# Changing a minibinder against a viral VRR-NUC protein

The target was a putative VRR-NUC domain-containing protein from a viral metagenome.

Target sequence: MRGEAVNEAEFTTLVIEMAKTFGWLVHHQRPGRMADGRWRSSIQGHKGFPDLVLVHPQKYKLYFVELKSETGKLSTEQEYWRDAICVSLPYRWAIWRPSDLDEIEEVLRNG

Starting binder: DEDEDEEESELLAEALREIYENFEDAFLERLKEELGEDIDDEEMREFLLLVFYALVVIWFAENYEDFEDLEDFEFNEEDLEEVVELFKRFVQ

A model of the two together, with the target as the first chain:
């Protein structure tokens, strides 16, 4: 074990920090939280939207990224967004899981 | 009966494509105005269009709460200005 217990929130933070370190601009799409900690139900228009949009202005690269646990599956809404994005922007949608971390670093550093 | 799921995905993709096709030149003109110079590099131009396409996707997610709203979808010059503002915040 690398000394890290990685839940999805920690994985998301790690990916964002790594991306910024390697020069990527990061848009993190998040549902709003209510004061009591519940997710706002009024943010339905982005249901299934990918977790991150990554843009590297020097490398001329852009990706939509869905972050999942090792066993997580795409929801129907996530599949709709994937399909719509892939039709219009082929090869610009990816799914990343904690076990991919070495490949993720390689993509963000060199790709 | 899987036709309904396919239809919703196609509606989303078609809405996105309609904005891309109808407004990509306008977006580049707005960037030219903001920067005060032409965008002459073909590789940079293609990349800025890719960024535009991604910003439209983000704009959609922020402005439409569910897939039913796609039937009443509208995008005009004022919406394009919102996308230009997203660009400016994103690159700063």
């Amino acid at each position: 074990m690398r000394g890290e217990a990685v839940n999805e929130a920690e994985f998301t933070t790690l990916v964002i920090e790594m991306a910024k370190t390697f020069g990527w601009l990061v848009h993190h799409q998040r549902p709003g939280r209510m004061a009591d900690g519940r997710w706002r139900s009024s943010i339905q228009g982005h249901k299934g939207f990918p977790d991150l949009v990554l843009v590297h202005p020097q490398k001329y690269k852009l990706y939509f990224v869905e972050l999942k646990s090792e066993t997580g599956k795409l929801s129907t809404e996530q599949e709709y967004w994937r399909d719509a994005i892939c039709v219009s922007l082929p090869y610009r949608w990816a799914i990343w899981r904690p076990s991919d971390l070495d490949e993720i670093e390689e993509v963000l550093r060199n790709g | 009966d899987e036709d309904e799921d396919e239809e919703e995905s196609e509606l989303l993709a078609e809405a996105l494509r309609e904005i891309y096709e109808n407004f990509e030149d306008a977006f580049l003109e707005r960037l030219k105005e903001e920067l005060g110079e032409d965008i002459d590099d073909e590789e940079m131009r293609e990349f800025l269009l890719l960024v535009f396409y991604a910003l439209v996707v983000i704009w959609f997610a922020e402005n439409y709460e569910d897939f039913e709203d796609l039937e009443d979808f509208e995008f005009n010059e004022e919406d394009l200005e919102e996308v230009v503002e997203l660009f400016k915040r994103f690159v700063q």

Every structure and binding effect here, however plausible, was computed rather than measured.

## 1. Positions 16 and 61

Relative to the starting binder, isoleucine in place of Leu16 with glutamate in place of Ala61 was predicted to disfavor complex formation. Position 16, in helix 2, lost only a glancing touch. Ala61, in helix 3, had rested against the target's His46, Phe49 and Trp81. Glutamate hydrogen-bonded to target Gln29 but left Trp81, and its charge may have suited those aromatic surroundings poorly.

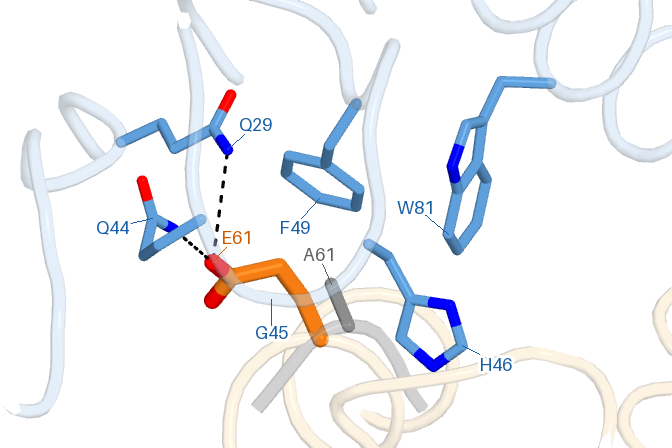
Glutamate in place of Ala61 near target Gln29, His46, Phe49 and Trp81, with the old side chain gray, the new orange and the target blue. These views use one predicted model apiece and draw its polar contacts as dashes; some don't hold up in repeat predictions, and the text doesn't count them.

## 2. Positions 44 and 61

Next came histidine in place of Met44 and glycine in place of Ala61. Predicted verdict: neutral. His44 leaned on the target's Tyr60, which methionine had only grazed. Glycine traded alanine's packing for a backbone hydrogen bond with target His46, so gains and losses may have balanced.

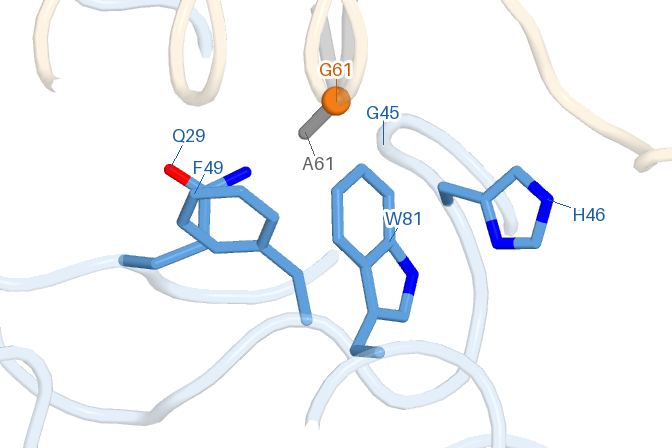
Glycine in place of Ala61, with target His46, Phe49 and Trp81.

## 3. Positions 44 and 47

The variant with alanine in place of Met44 and tryptophan in place of Phe47 performed worse in the prediction than the current lead, still the starting binder. Position 44 remained marginal. Phe47, in helix 3, had lain against the target's Val55, Pro57, Tyr60 and Lys61. Tryptophan lost Lys61 and hydrogen-bonded to the target's His56 backbone; perhaps the larger ring fitted less comfortably.

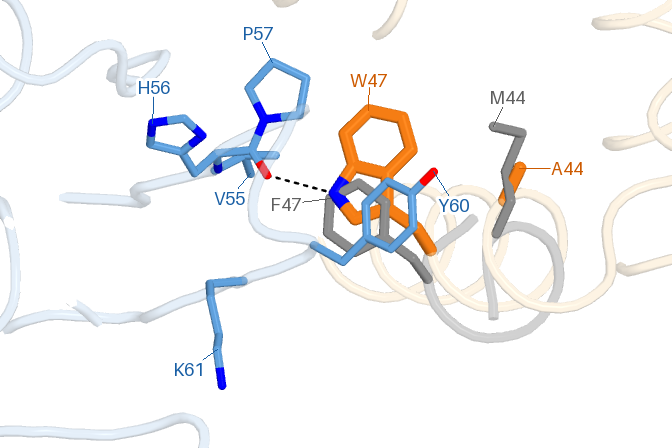
Tryptophan in place of Phe47 and alanine in place of Met44, with target Val55, His56, Pro57, Tyr60 and Lys61.

## 4. Positions 58 and 62

Alanine in place of Ile58 with arginine in place of Glu62 was predicted to disfavor complex formation strongly. Ile58 had covered the target's His27, Phe49 and Val53, while Glu62 had only brushed the surface. No reliable binding arrangement emerged, so we could not tell whether lost hydrophobic bulk or reversed charge mattered more.

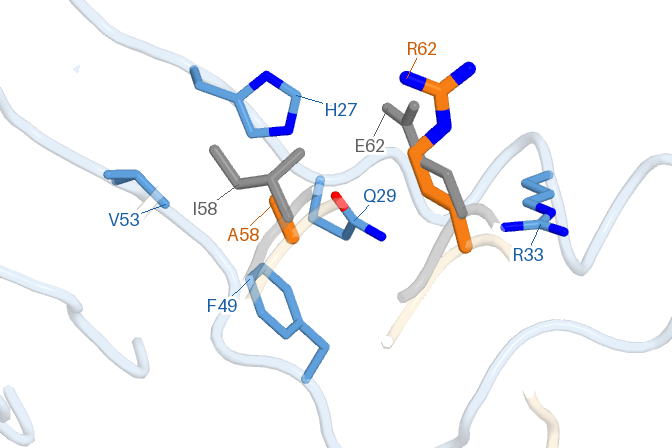
Arginine in place of Glu62 and alanine in place of Ile58, with target His27, Gln29, Phe49 and Val53.

## 5. Positions 53 and 54

Then came histidine in place of Tyr53 and serine in place of Ala54, both in helix 3. Predicted verdict: a loss. Their target partners stayed the same: Leu89 for position 53, Leu62 and Phe64 for position 54. Those partners offered no side-chain hydrogen bonds, so burying these polar groups probably cost something.

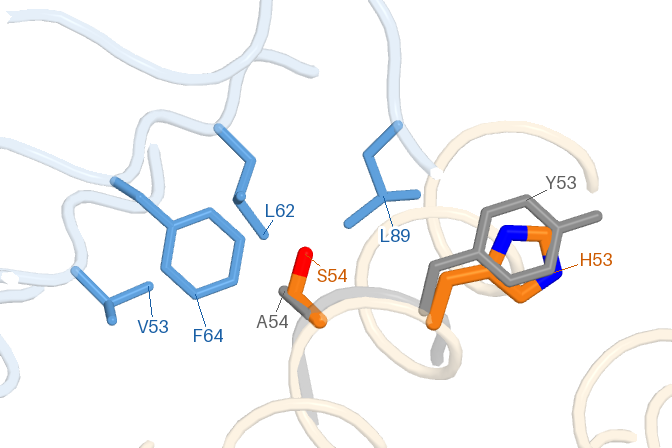
Serine in place of Ala54 and histidine in place of Tyr53, with target Leu62, Phe64 and Leu89.

## 6. Positions 12 and 43

With isoleucine in place of Leu12 and tryptophan in place of Glu43, the modelled binder did far worse than the current lead. Leu12 had reached from helix 2 to the target's Tyr80, Trp81 and Ala84. Isoleucine, which branches nearer the backbone, kept only Ala84, suggesting that shape mattered. Trp43 simply took over glutamate's contact with target Tyr60.

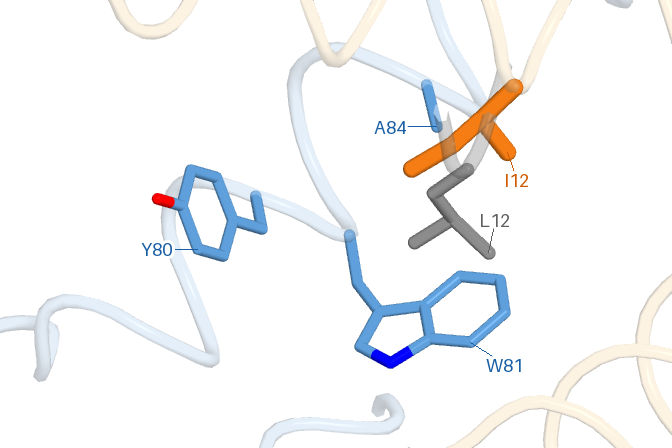
Isoleucine in place of Leu12, with target Tyr80, Trp81 and Ala84.

## 7. Positions 12 and 67

Serine in place of Leu12 with tyrosine in place of Phe67 was computed to disfavor the complex heavily. Serine hydrogen-bonded to the target's Tyr80 but gave up Trp81 and Ala84. Position 67, in helix 4, kept target Tyr80 while losing Glu77 and Trp81. The hydrogen bond apparently could not repay the lost packing.

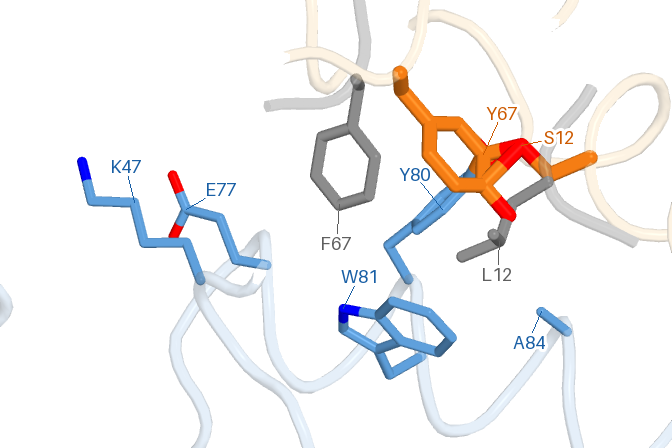
Tyrosine in place of Phe67 and serine in place of Leu12, with target Glu77, Tyr80, Trp81 and Ala84.

## 8. Positions 8 and 9

This variant had leucine in place of Glu8 and isoleucine in place of Ser9. Predicted verdict: about even. Both helix 2 positions stayed against the target's Tyr80, adding a backbone hydrogen bond to it and a contact with Asp83. Extra hydrophobic surface here seemed to buy little.

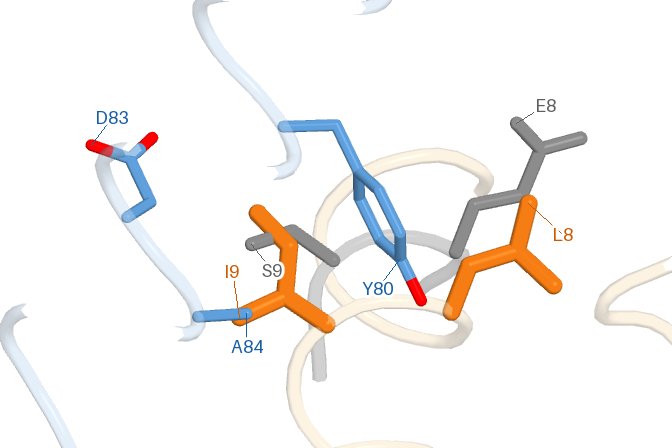
Isoleucine in place of Ser9 and leucine in place of Glu8, with target Tyr80 and Asp83.

## 9. Positions 67 and 90

The variant with leucine in place of Phe67 and methionine in place of Phe90 was predicted to outperform the current lead, and replaced it. Leu67 only skimmed the target's Tyr80. Met90, in helix 5, kept target Leu25 and Val55 but released Val26 and His27. Thinner contacts did not explain the gain, though more flexible side chains may have eased the fit.

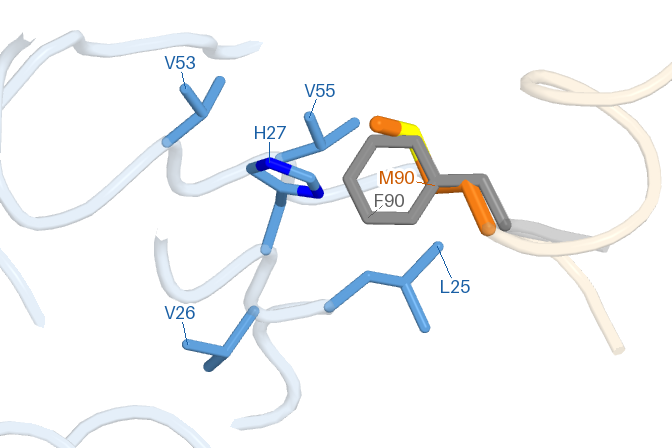
Methionine in place of Phe90, with target Leu25, Val26, His27 and Val55.

## 10. Positions 1 and 47

Relative to this lead, glycine in place of Asp1 with histidine in place of Phe47 was predicted to disfavor binding sharply. Position 1 had no lasting target contact either way. The smaller, more polar His47 kept only the target's Tyr60, losing Val55, Pro57 and Lys61, which plausibly contributed in this variant.

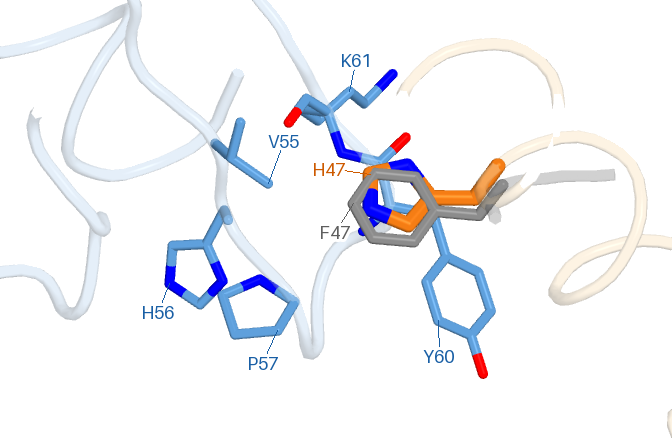
Histidine in place of Phe47, with target Val55, Pro57, Tyr60 and Lys61.

## 11. Positions 50 and 62

Next were alanine in place of Leu50 and arginine in place of Glu62. Predicted verdict: a large loss. Leu50, in helix 3, had pressed against the target's Leu62 and Arg92; alanine hardly reached Leu62 or Leu89. Arg62 loosened glutamate's contact with target His46 and approached Arg40, a like charge. Either change could have hurt.

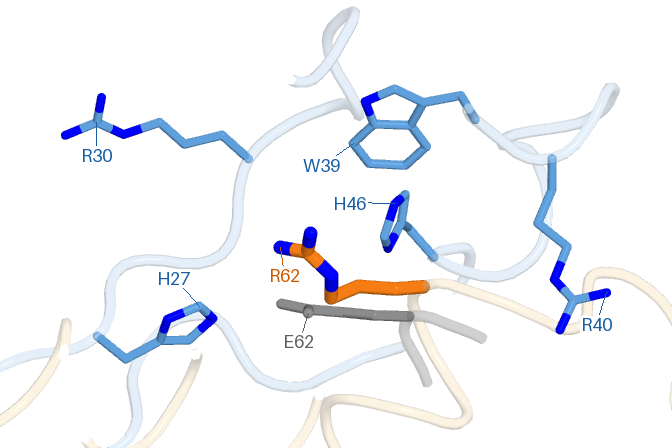
Arginine in place of Glu62, with target Arg40 and His46.

## 12. Positions 53 and 57

With phenylalanine in place of Tyr53 and isoleucine in place of Val57, the variant did better in the prediction and became the current lead. Phe53 stayed on the target's Leu89, without a hydroxyl. Ile57 kept target Phe49 and Phe64, exchanging Trp81 and Ile85 for Leu89. The binder's Leu50 also reached Leu89, and its Ala13 gained a backbone hydrogen bond to target Ser88, although helix 2 lost contact with Tyr80. Closer nonpolar packing around Leu89 was a plausible explanation.

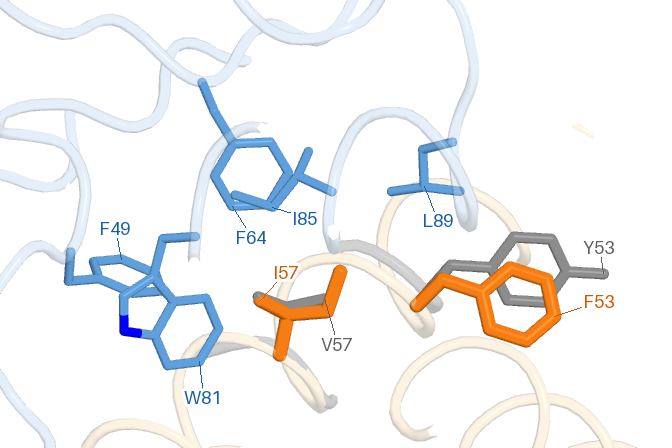
Isoleucine in place of Val57 and phenylalanine in place of Tyr53, with target Phe49, Phe64, Trp81, Ile85 and Leu89.

## 13. Positions 43 and 47

Arginine in place of Glu43 with histidine in place of Phe47 was expected to disfavor the complex relative to the current lead. Arg43 stayed on the target's Tyr60, but brought positive charge to a loop already carrying lysines. His47 held target Tyr60 and Lys61 while losing the nonpolar Val55 and Pro57. Both may have contributed.

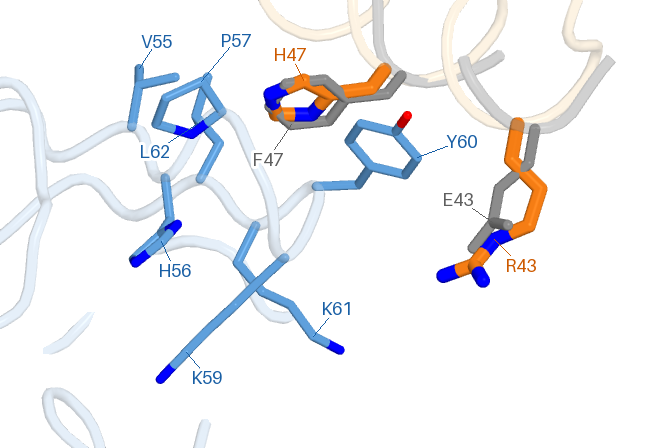
Histidine in place of Phe47 and arginine in place of Glu43, with target Val55, Pro57, Lys59, Tyr60 and Lys61.

## 14. Positions 5 and 47

Then came arginine in place of Asp5 and histidine in place of Phe47. Predicted verdict: neutral. Position 5, in helix 1, had made no stable contact; arginine lay on the target's Tyr80 and formed a salt bridge with Asp83, despite nearby Arg82. His47 again lost target Val55 and Pro57, but hydrogen-bonded to the His56 backbone. These new bonds may have offset the lost packing.

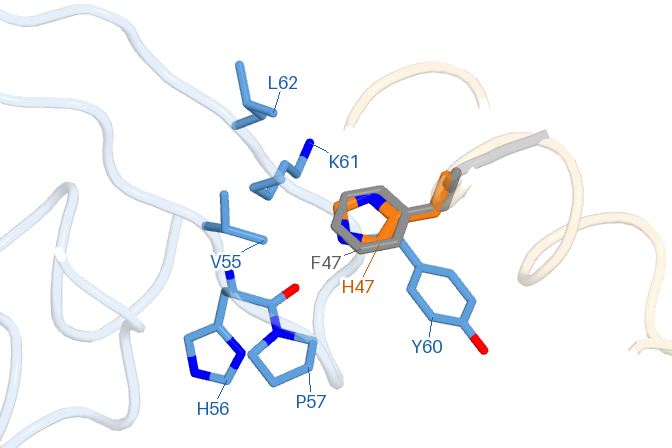
Histidine in place of Phe47, with target Val55, His56, Pro57, Tyr60 and Lys61.

## 15. Positions 37 and 67

The variant with phenylalanine in place of Glu37 and tyrosine in place of Leu67 fell far below the current lead in the prediction. Position 37, in a loop, had no persistent target contact. Leu67 had by now settled against the target's Tyr80, Trp81 and Ala84, whereas tyrosine kept only Tyr80. The binder's Ala13 also lost target Ser88, so the bulky polar ring may have disturbed neighboring packing.

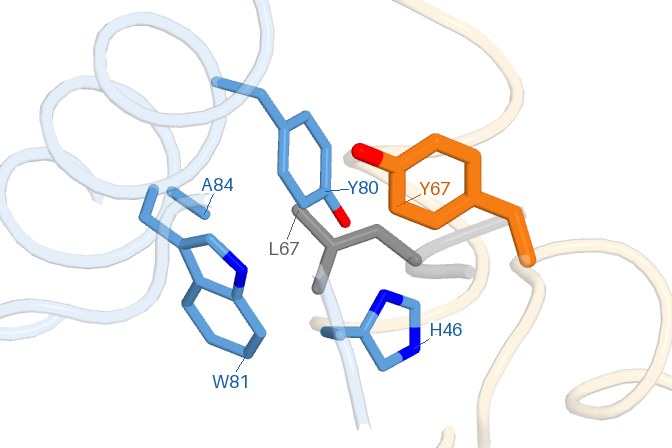
Tyrosine in place of Leu67, with target Tyr80, Trp81 and Ala84.

## 16. Positions 43 and 50

Aspartate in place of Glu43 with tyrosine in place of Leu50 was predicted to disfavor the complex strongly. Asp43 stayed on the target's Tyr60. Tyr50 kept target Leu89 but lost Leu62, while the binder's Ile57 and Ala13 lost target Leu89 and Ser88 respectively. Tyrosine was perhaps too large for this site.

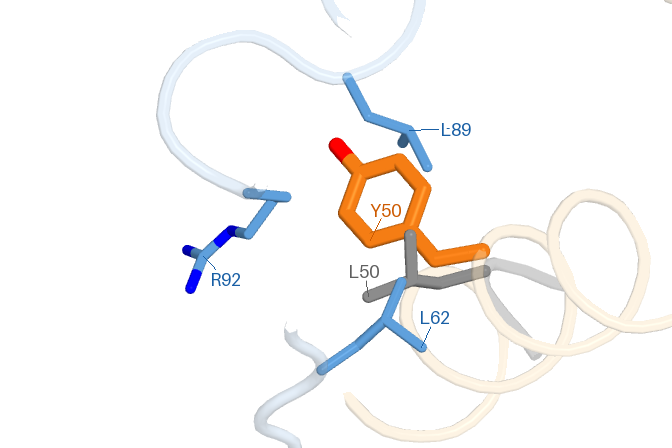
Tyrosine in place of Leu50, with target Leu62, Leu89 and Arg92.

## What the target wanted

The best design, from variant 12, carried Phe53, Ile57, Leu67 and Met90. It was predicted to bind far better than the start, with a confidently modelled interface.

Final binder: DEDEDEEESELLAEALREIYENFEDAFLERLKEELGEDIDDEEMREFLLLVFFALVIIWFAENYEDLEDLEDFEFNEEDLEEVVELFKRMVQ

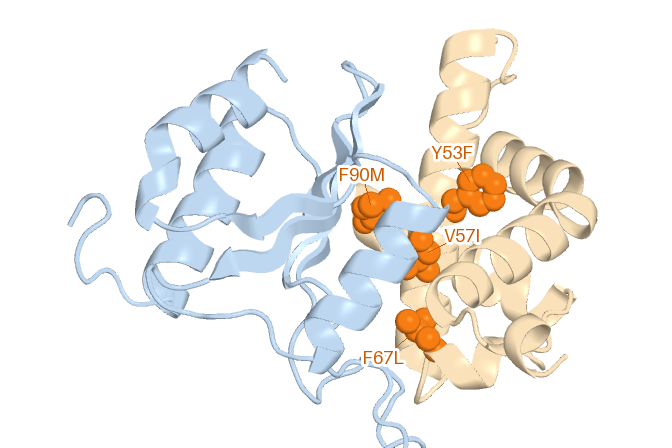
The final complex, target pale blue and binder pale orange, with side chains that differ from the start as orange spheres.

Changes always came in pairs, so individual preferences remained inferences. The predictions favored a nonpolar face on the binder's helix 3: phenylalanine at 47 against the target's Val55, Pro57 and Tyr60; leucine at 50, phenylalanine at 53 and isoleucine at 57 around target Leu89; and isoleucine at 58 against target Phe49. Small residues suited binder positions 54 and 61. Alongside, the predictions favored leucines at 12 and 67 on the target helix bearing Trp81 and Ala84, and methionine at 90 against target Leu25 and Val55.

They argued against alanine at 50 or 58, tyrosine at 50 or 67, isoleucine or serine at 12, glutamate at 61 and arginine at 62. Tryptophan at 47 brought no benefit, and histidine there broke even only alongside Arg5. Overall, the predictions favored well-fitted hydrophobic side chains over extra bulk or hydrogen bonds gained at the expense of packing.